# Mutating a minibinder against a TIGR02391 family protein from Xanthomonas oryzae

The site on this TIGR02391 family protein from Xanthomonas oryzae is a largely helical surface where leucine, isoleucine, alanine and tryptophan lie among charged side chains of both signs. A binder has to cover the nonpolar groups without stranding a charge or setting like charges side by side. The 93-residue minibinder studied here approaches it mainly with its first and fourth helices.

Target sequence: QTWGDVDRIMLGYLAHLHPYIANGCTKLFADEHYAQAVEESAKAVFQYLREASGLTLDGATLGQQAFSLKVPILAFSDLSDETKRNEQLGFMEMLAAYAKGVRNPLAHTHGKLEKAQKAFEYLCMASLFCRRIDDASPKPAGATNPQGL

Starting binder sequence: QKISEDLRDALIKLFFKEEGVSEKELKDFKKASKGPKKKFKKYLAKLFKKIIKRLTPQEAQGTLIFFELTAAGGDPVFVNMLEVYQEVYAEAQ

This is the structural model for those sequences.
Amino acid sequence: QTWGDVDRIMLGYLAHLHPYIANGCTKLFADEHYAQAVEESAKAVFQYLREASGLTLDGATLGQQAFSLKVPILAFSDLSDETKRNEQLGFMEMLAAYAKGVRNPLAHTHGKLEKAQKAFEYLCMASLFCRRIDDASPKPAGATNPQGL
Amino acid sequence: QKISEDLRDALIKLFFKEEGVSEKELKDFKKASKGPKKKFKKYLAKLFKKIIKRLTPQEAQGTLIFFELTAAGGDPVFVNMLEVYQEVYAEAQ
């Protein structure tokens, strides 16, 4: 199987995915276990969130507790206006949908090259989620921040 | 970003699969990569000259970019591969 020039660039970019995803999933991708690589990348996102938040929950419940608008453990902002709150609520909802939607990610994908391209895109999605988790700040590990909490 | 040994091994496997290099040659590569830098680079030069003859210009450029991306974090194996491939690529132009 030949990858062509575009695919060589895609394969090199695996080294630039979030380290938690790249280190966890690239071997499966290299072994052409594309569906498994994608499934493991989704599990890795939620494990990364558990580590960042200190929570022992999973899936949508984990996201809802970590990014709660009422008692946030992680926050993208001070949540002081509707735009800021919508940013956090939107990410929480994306995590919930992601937890549900990555069950059989390549079930109707045919051809090895098409499966590889789609798997790469899912790994990028997982990478982006991990990077967004990095963008969030812990609240309030020994500090009251939001005000009145 | 610095890559782990497992990630390096996976990326090298992907490269060798793409270039159609045998399992034996992969084992030889692994042995050479753990040896002296000068000998490793001589091994790489022979390998890359052989590979680049089979590539279209677009594929050769794609391989260059692959090494630029994988070496960016400073992994010593990929840095050596990039340095040697750059020379072979320049010579082939």

All structures and effects come from computation, and none was measured by experiment. Each mutant is made from the running best and compared with it.

## Gly62 to Gln

The binder's Gly62, in helix 4, only grazes the target's Asp5 and Arg8. Replacing it with glutamine is predicted to strengthen binding, and the mutant becomes the running best.

Gln62 packs against the target's Arg8 and Ile9. It probably fills space that glycine leaves empty, and glutamine also suits a helix better.

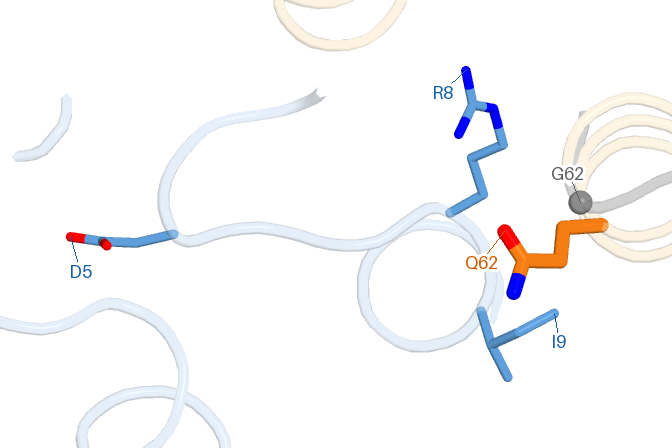
Gly62 to Gln beside the target's Asp5, Arg8 and Ile9, with the old side chain gray, the new one orange and target residues blue. The close-ups each come from a single predicted structure, whose polar contacts are dashed; only those that persist from model to model count as bonds in the text.

## Leu14 to Ile and Glu18 to Met

In binder helix 1, Leu14 rests on the target's Leu11, Phe29 and Ala30. Glu18 touches the target's Trp3 and hydrogen-bonds to the Gly4 backbone, but lies near the like charge of Glu32. With isoleucine and methionine in their places, the mutant scores above the running best, and both mutations are kept.

Ile14 retains the target's Leu11 and Ala30, while Met18 lies against Trp3, Arg8 and Leu11. Exchanging a repelled carboxylate for a flexible nonpolar chain is a plausible benefit, though neither mutation is tested alone.

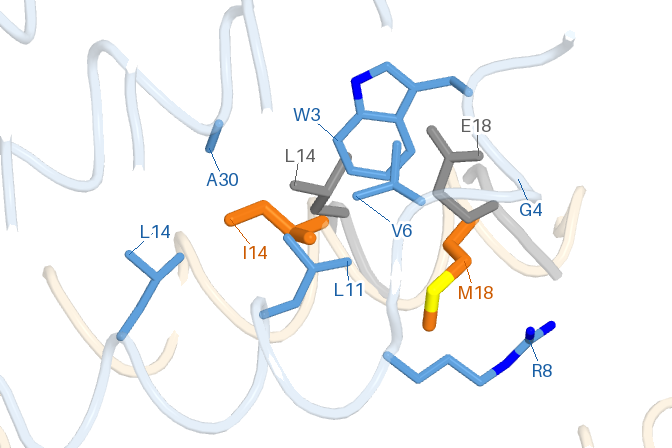
Leu14 to Ile and Glu18 to Met, with the target's Trp3, Arg8, Leu11 and Ala30.

## Ser4 to Thr and Glu19 to Gln

Ser4, in the binder's opening loop, hydrogen-bonds to the target's Asn23, and Glu19 in helix 1 forms a salt bridge with the target's Arg8. Changing them to threonine and glutamine is predicted to weaken binding, so neither is kept.

Thr4 preserves the bond to Asn23, whereas Gln19 offers Arg8 only a neutral hydrogen bond. The lost charge pairing may be the cost, but threonine's branching could also contribute.

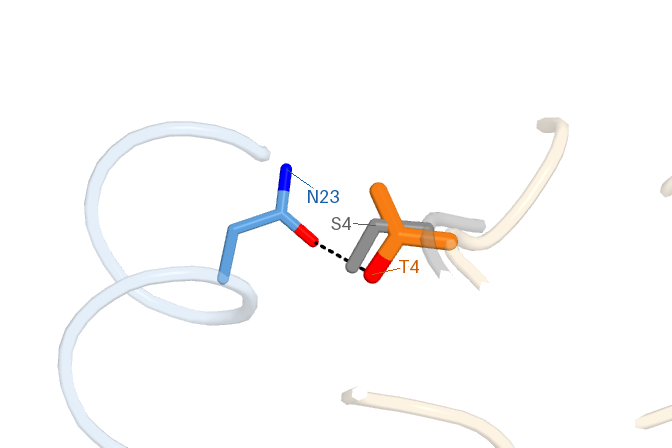
Ser4 to Thr beside the target's Asn23.

## Lys17 to Gln and Gln62 to Glu

The binder's Lys17, in helix 1, hydrogen-bonds to the backbone of the target's Ala30 and pairs with Glu32. Gln62 rests on the target's Arg8 and Ile9. The mutant with glutamine at 17 and glutamate at 62 ranks worse and is dropped.

Gln17 packs on and hydrogen-bonds to the target's Trp3, giving up both lysine contacts. Glu62 loses Ile9 and comes near the target's Asp7. Either mutation could hurt, since both make the binder more negative beside an acidic residue.

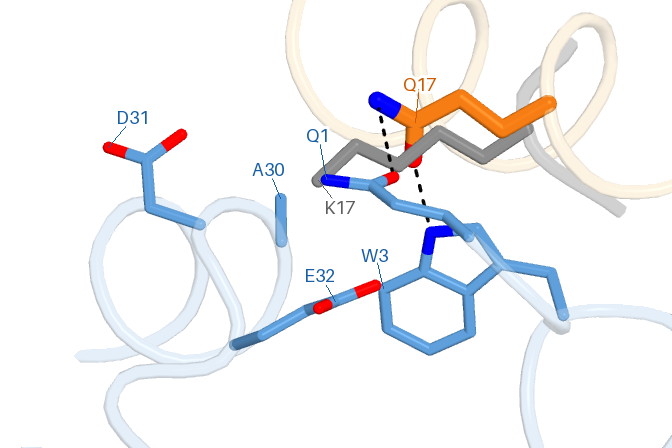
Lys17 to Gln, with the target's Trp3, Ala30, Asp31 and Glu32.

## Val21 to Leu

Val21 sits in a binder loop with no lasting hold on the target. Leucine here is predicted to improve binding and is carried forward.

Leu21 makes no steady target contact either. An unfavorable approach between the binder's Glu59 and the target's Asp5 disappears, but it also vanishes in both preceding mutants, so the contacts do not explain the gain.

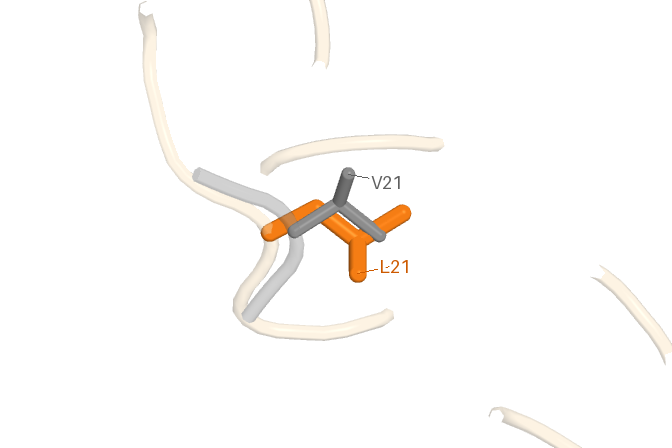
Val21 to Leu, with no target residue near enough to draw.

## Ala72 to Tyr

Ala72, in binder helix 4, just brushes the target's His16. A tyrosine mutant scores about level with the running best, which stays in place.

The new ring does pack against His16. That contact lies toward the edge of the site and may bury too little to matter.

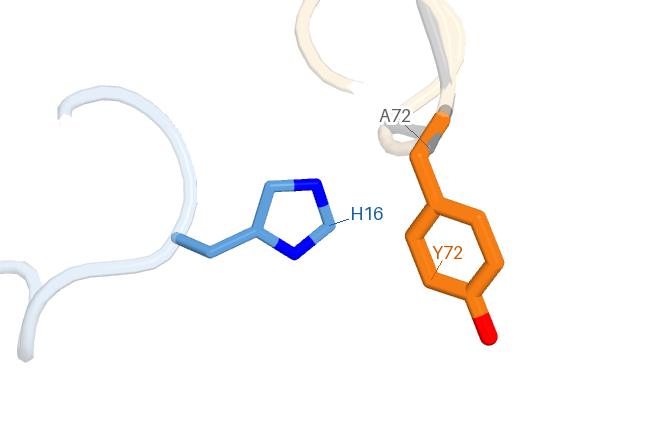
Ala72 to Tyr beside the target's His16.

## Lys17 to Phe

In the running best, the binder's Lys17 lies along the target's Trp3 while holding the Ala30 backbone and Glu32. Phenylalanine is predicted to impair binding severely and is rejected.

The ring hardly reaches Trp3 and can form neither polar interaction. Glutamine gave up the same interactions, which suggests that this position needs lysine's long chain and charged tip.

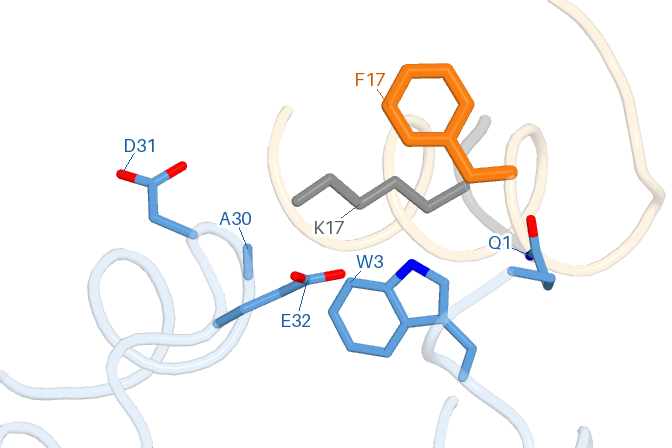
Lys17 to Phe, with the target's Trp3, Ala30, Asp31 and Glu32.

## Leu69 to Lys

Leu69, in binder helix 4, covers the target's Ile9, Gly12 and His16, with a backbone hydrogen bond to His16. The lysine mutant underperforms in silico and is set aside.

Lys69 keeps Gly12, His16 and the hydrogen bond, but trades Ile9 for Tyr13. Branched, nonpolar leucine probably fits this patch better than a chain ending in an unpaired charge.

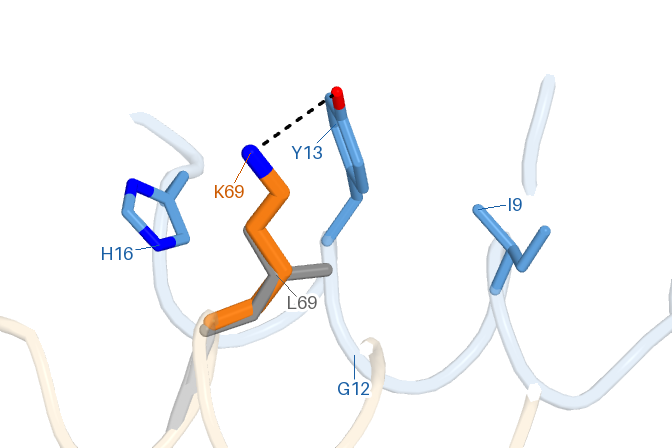
Leu69 to Lys, with the target's Ile9, Gly12, Tyr13 and His16.

## Glu59 to Val

Glu59, in binder helix 4, both packs against the target's Arg8 and forms a salt bridge with it. Valine leaves predicted binding essentially unchanged and is not adopted.

Val59 keeps the packing, and the binder's Met18 gains a backbone hydrogen bond to Arg8. The salt bridge seems dispensable, perhaps because the binder's Glu19 already pairs with that arginine.

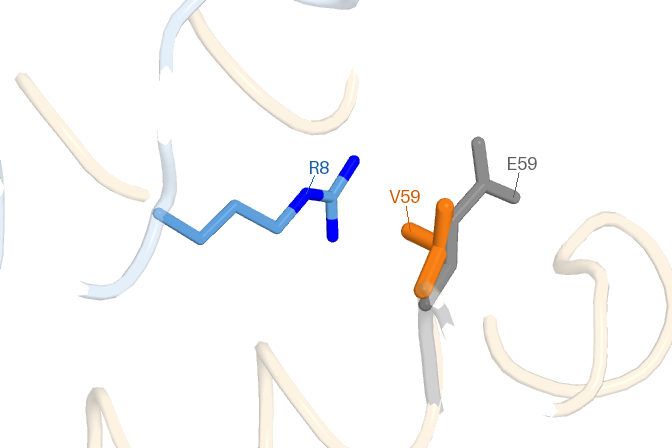
Glu59 to Val beside the target's Arg8.

## Tyr43 to Phe and Ala72 to Tyr

Tyr43, in binder helix 3, has no persistent target contact, and Ala72 skims the target's His16. With phenylalanine at 43 and tyrosine at 72, the mutant ranks about the same, so the running best stands.

Phe43 likewise stays out of the interface, and Tyr72 again meets His16. Since tyrosine alone was neutral, removing the hydroxyl at 43 appears to matter little.

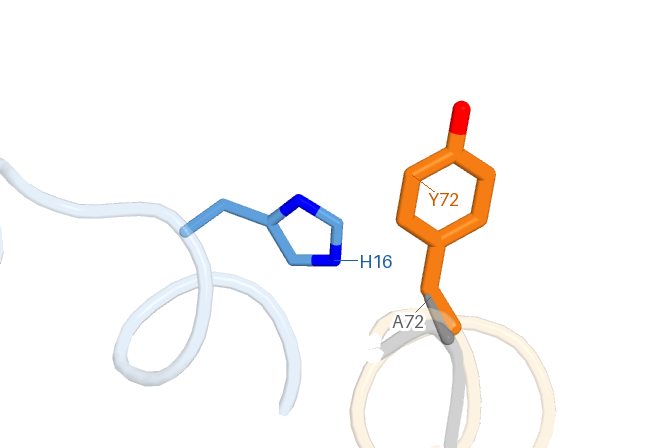
Ala72 to Tyr in the double mutant, beside the target's His16.

## Thr63 to Glu

Thr63, in binder helix 4, hydrogen-bonds to the target's Arg8. Glutamate makes no appreciable difference to predicted binding, and threonine stays.

The hydrogen bond becomes a salt bridge. With the binder's Glu19 and Glu59 already attending Arg8, another carboxylate may only just repay the cost of shedding its water.

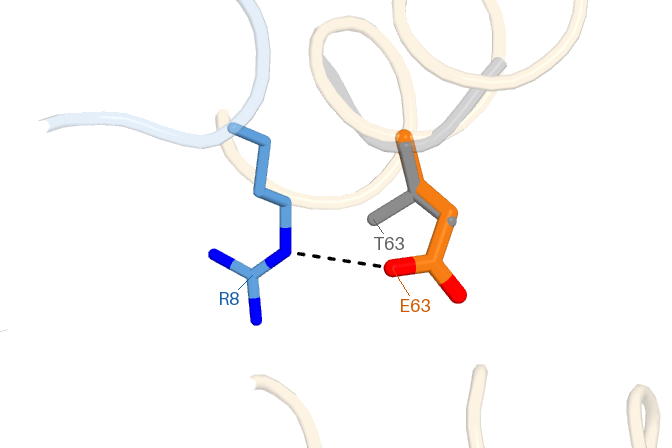
Thr63 to Glu beside the target's Arg8.

## Ile65 to Lys and Ala72 to Tyr

In binder helix 4, Ile65 leans on the target's Ile9, and Ala72 is barely within reach of His16. Introducing lysine and tyrosine, respectively, gives a mutant that scores on a par with the running best and is not retained.

Lys65 still packs on Ile9, and Tyr72 on His16. Lysine's methylene groups can apparently stand in for isoleucine here, presumably with the charge pointing into solvent.

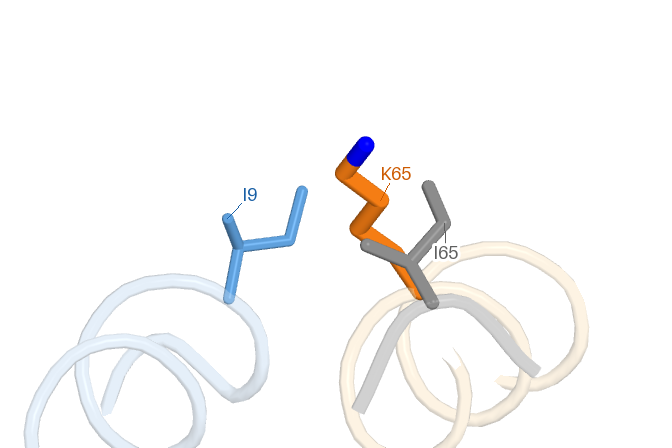
Ile65 to Lys beside the target's Ile9.

## Ala10 to Leu and Leu11 to Phe

In binder helix 1, Ala10 sits against the target's Thr26 and Lys27, and Leu11 against Ala15. Enlarged to leucine and phenylalanine, they yield a mutant that scores below the running best and is discarded.

Leu10 keeps the same partners, and Phe11 spreads over the target's Leu14, Ala15 and Thr26. However, the binder's Lys13 loses its salt bridge with the target's Asp31. The added bulk may displace the helix, although the two mutations cannot be separated.

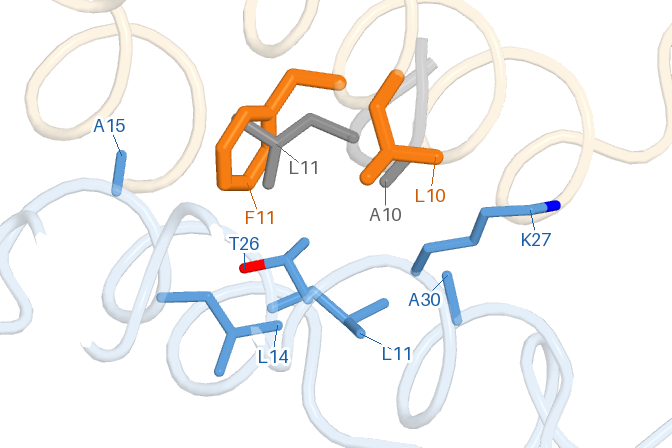
Ala10 to Leu and Leu11 to Phe, with the target's Leu14, Ala15, Thr26 and Lys27.

## Ile3 to Leu

Ile3, in the binder's opening loop, makes only glancing contact with the target's Ala15. The leucine mutant performs much the same in silico, so isoleucine remains.

Leu3 is equally loose against Ala15, which probably leaves little to distinguish the two isomers.

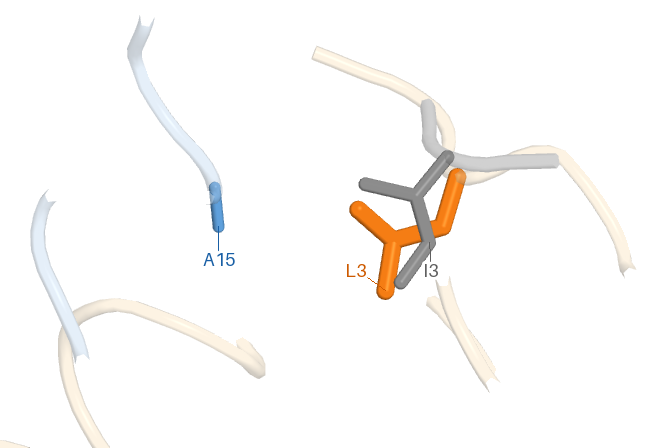
Ile3 to Leu beside the target's Ala15.

## Leu7 to Gln and Met18 to Gln

In binder helix 1, Leu7 lies on the target's Ala22 and Thr26, and Met18 on the target's Arg8 and Leu11. Glutamine at both positions is predicted to weaken binding greatly, and the mutant is dropped.

Gln7 keeps its partners and adds a hydrogen bond to the backbone of the target's Leu14. Gln18 leaves Arg8 and Leu11 for Trp3, while the binder's Lys17 loses Trp3 and Ala30. The new hydrogen bonding probably cannot repay the lost nonpolar packing and the disturbed lysine, though each mutation's share is unknown.

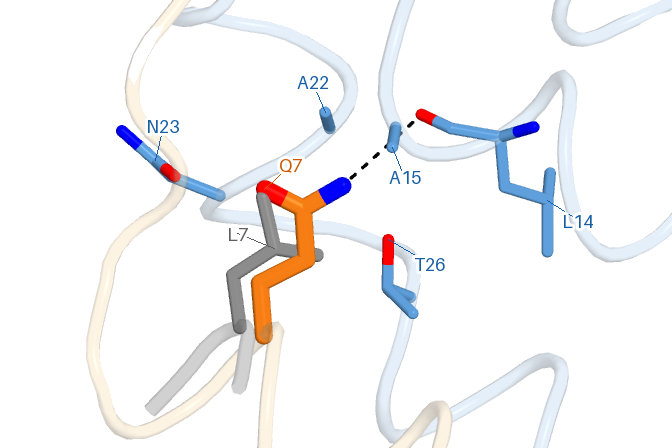
Leu7 to Gln, with the target's Leu14, Ala22 and Thr26.

## What the target asks of a binder

The best design carries Leu14 to Ile, Glu18 to Met, Val21 to Leu and Gly62 to Gln. It ranks far better than the start, and its interface is predicted with confidence.

Final binder sequence: QKISEDLRDALIKIFFKMEGLSEKELKDFKKASKGPKKKFKKYLAKLFKKIIKRLTPQEAQQTLIFFELTAAGGDPVFVNMLEVYQEVYAEAQ

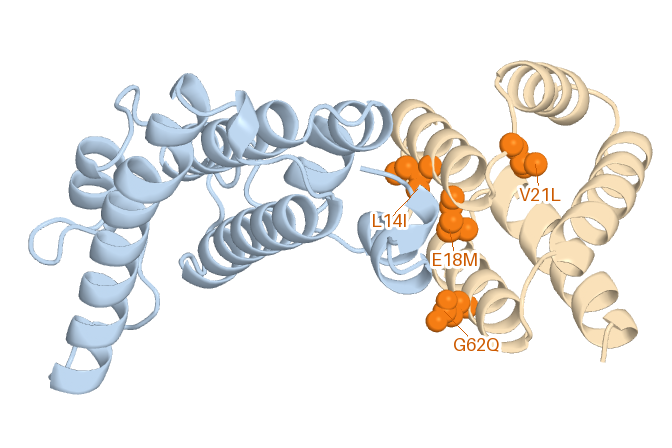
The final complex, with the target pale blue, the binder pale orange and side chains that differ from the start as orange spheres.

Along binder helix 1, the predictions favor nonpolar side chains of moderate size at 7, 11, 14 and 18, with alanine at 10, although these preferences come from paired mutations. The clearest requirement is Lys17, which reaches the target's Ala30 backbone and Glu32. The binder's Lys13 and Glu19 supply complementary charges for the target's Asp31 and Arg8.

On helix 4, they favor neutral Gln62 over the target's Arg8 and Ile9, and Leu69 over Ile9, Gly12 and His16. Binder positions 3, 43, 59, 63, 65 and 72 tolerate the substitutions tried, and leucine is preferred at 21 for reasons that remain unclear.

The modelled results argue against an aromatic ring at 17, lysine at 69, added bulk at both 10 and 11, and polar amides at both 7 and 18. Carboxylates near the target's Asp7 or Glu32 also look unfavorable, and a further salt bridge to Arg8 is expected to add little.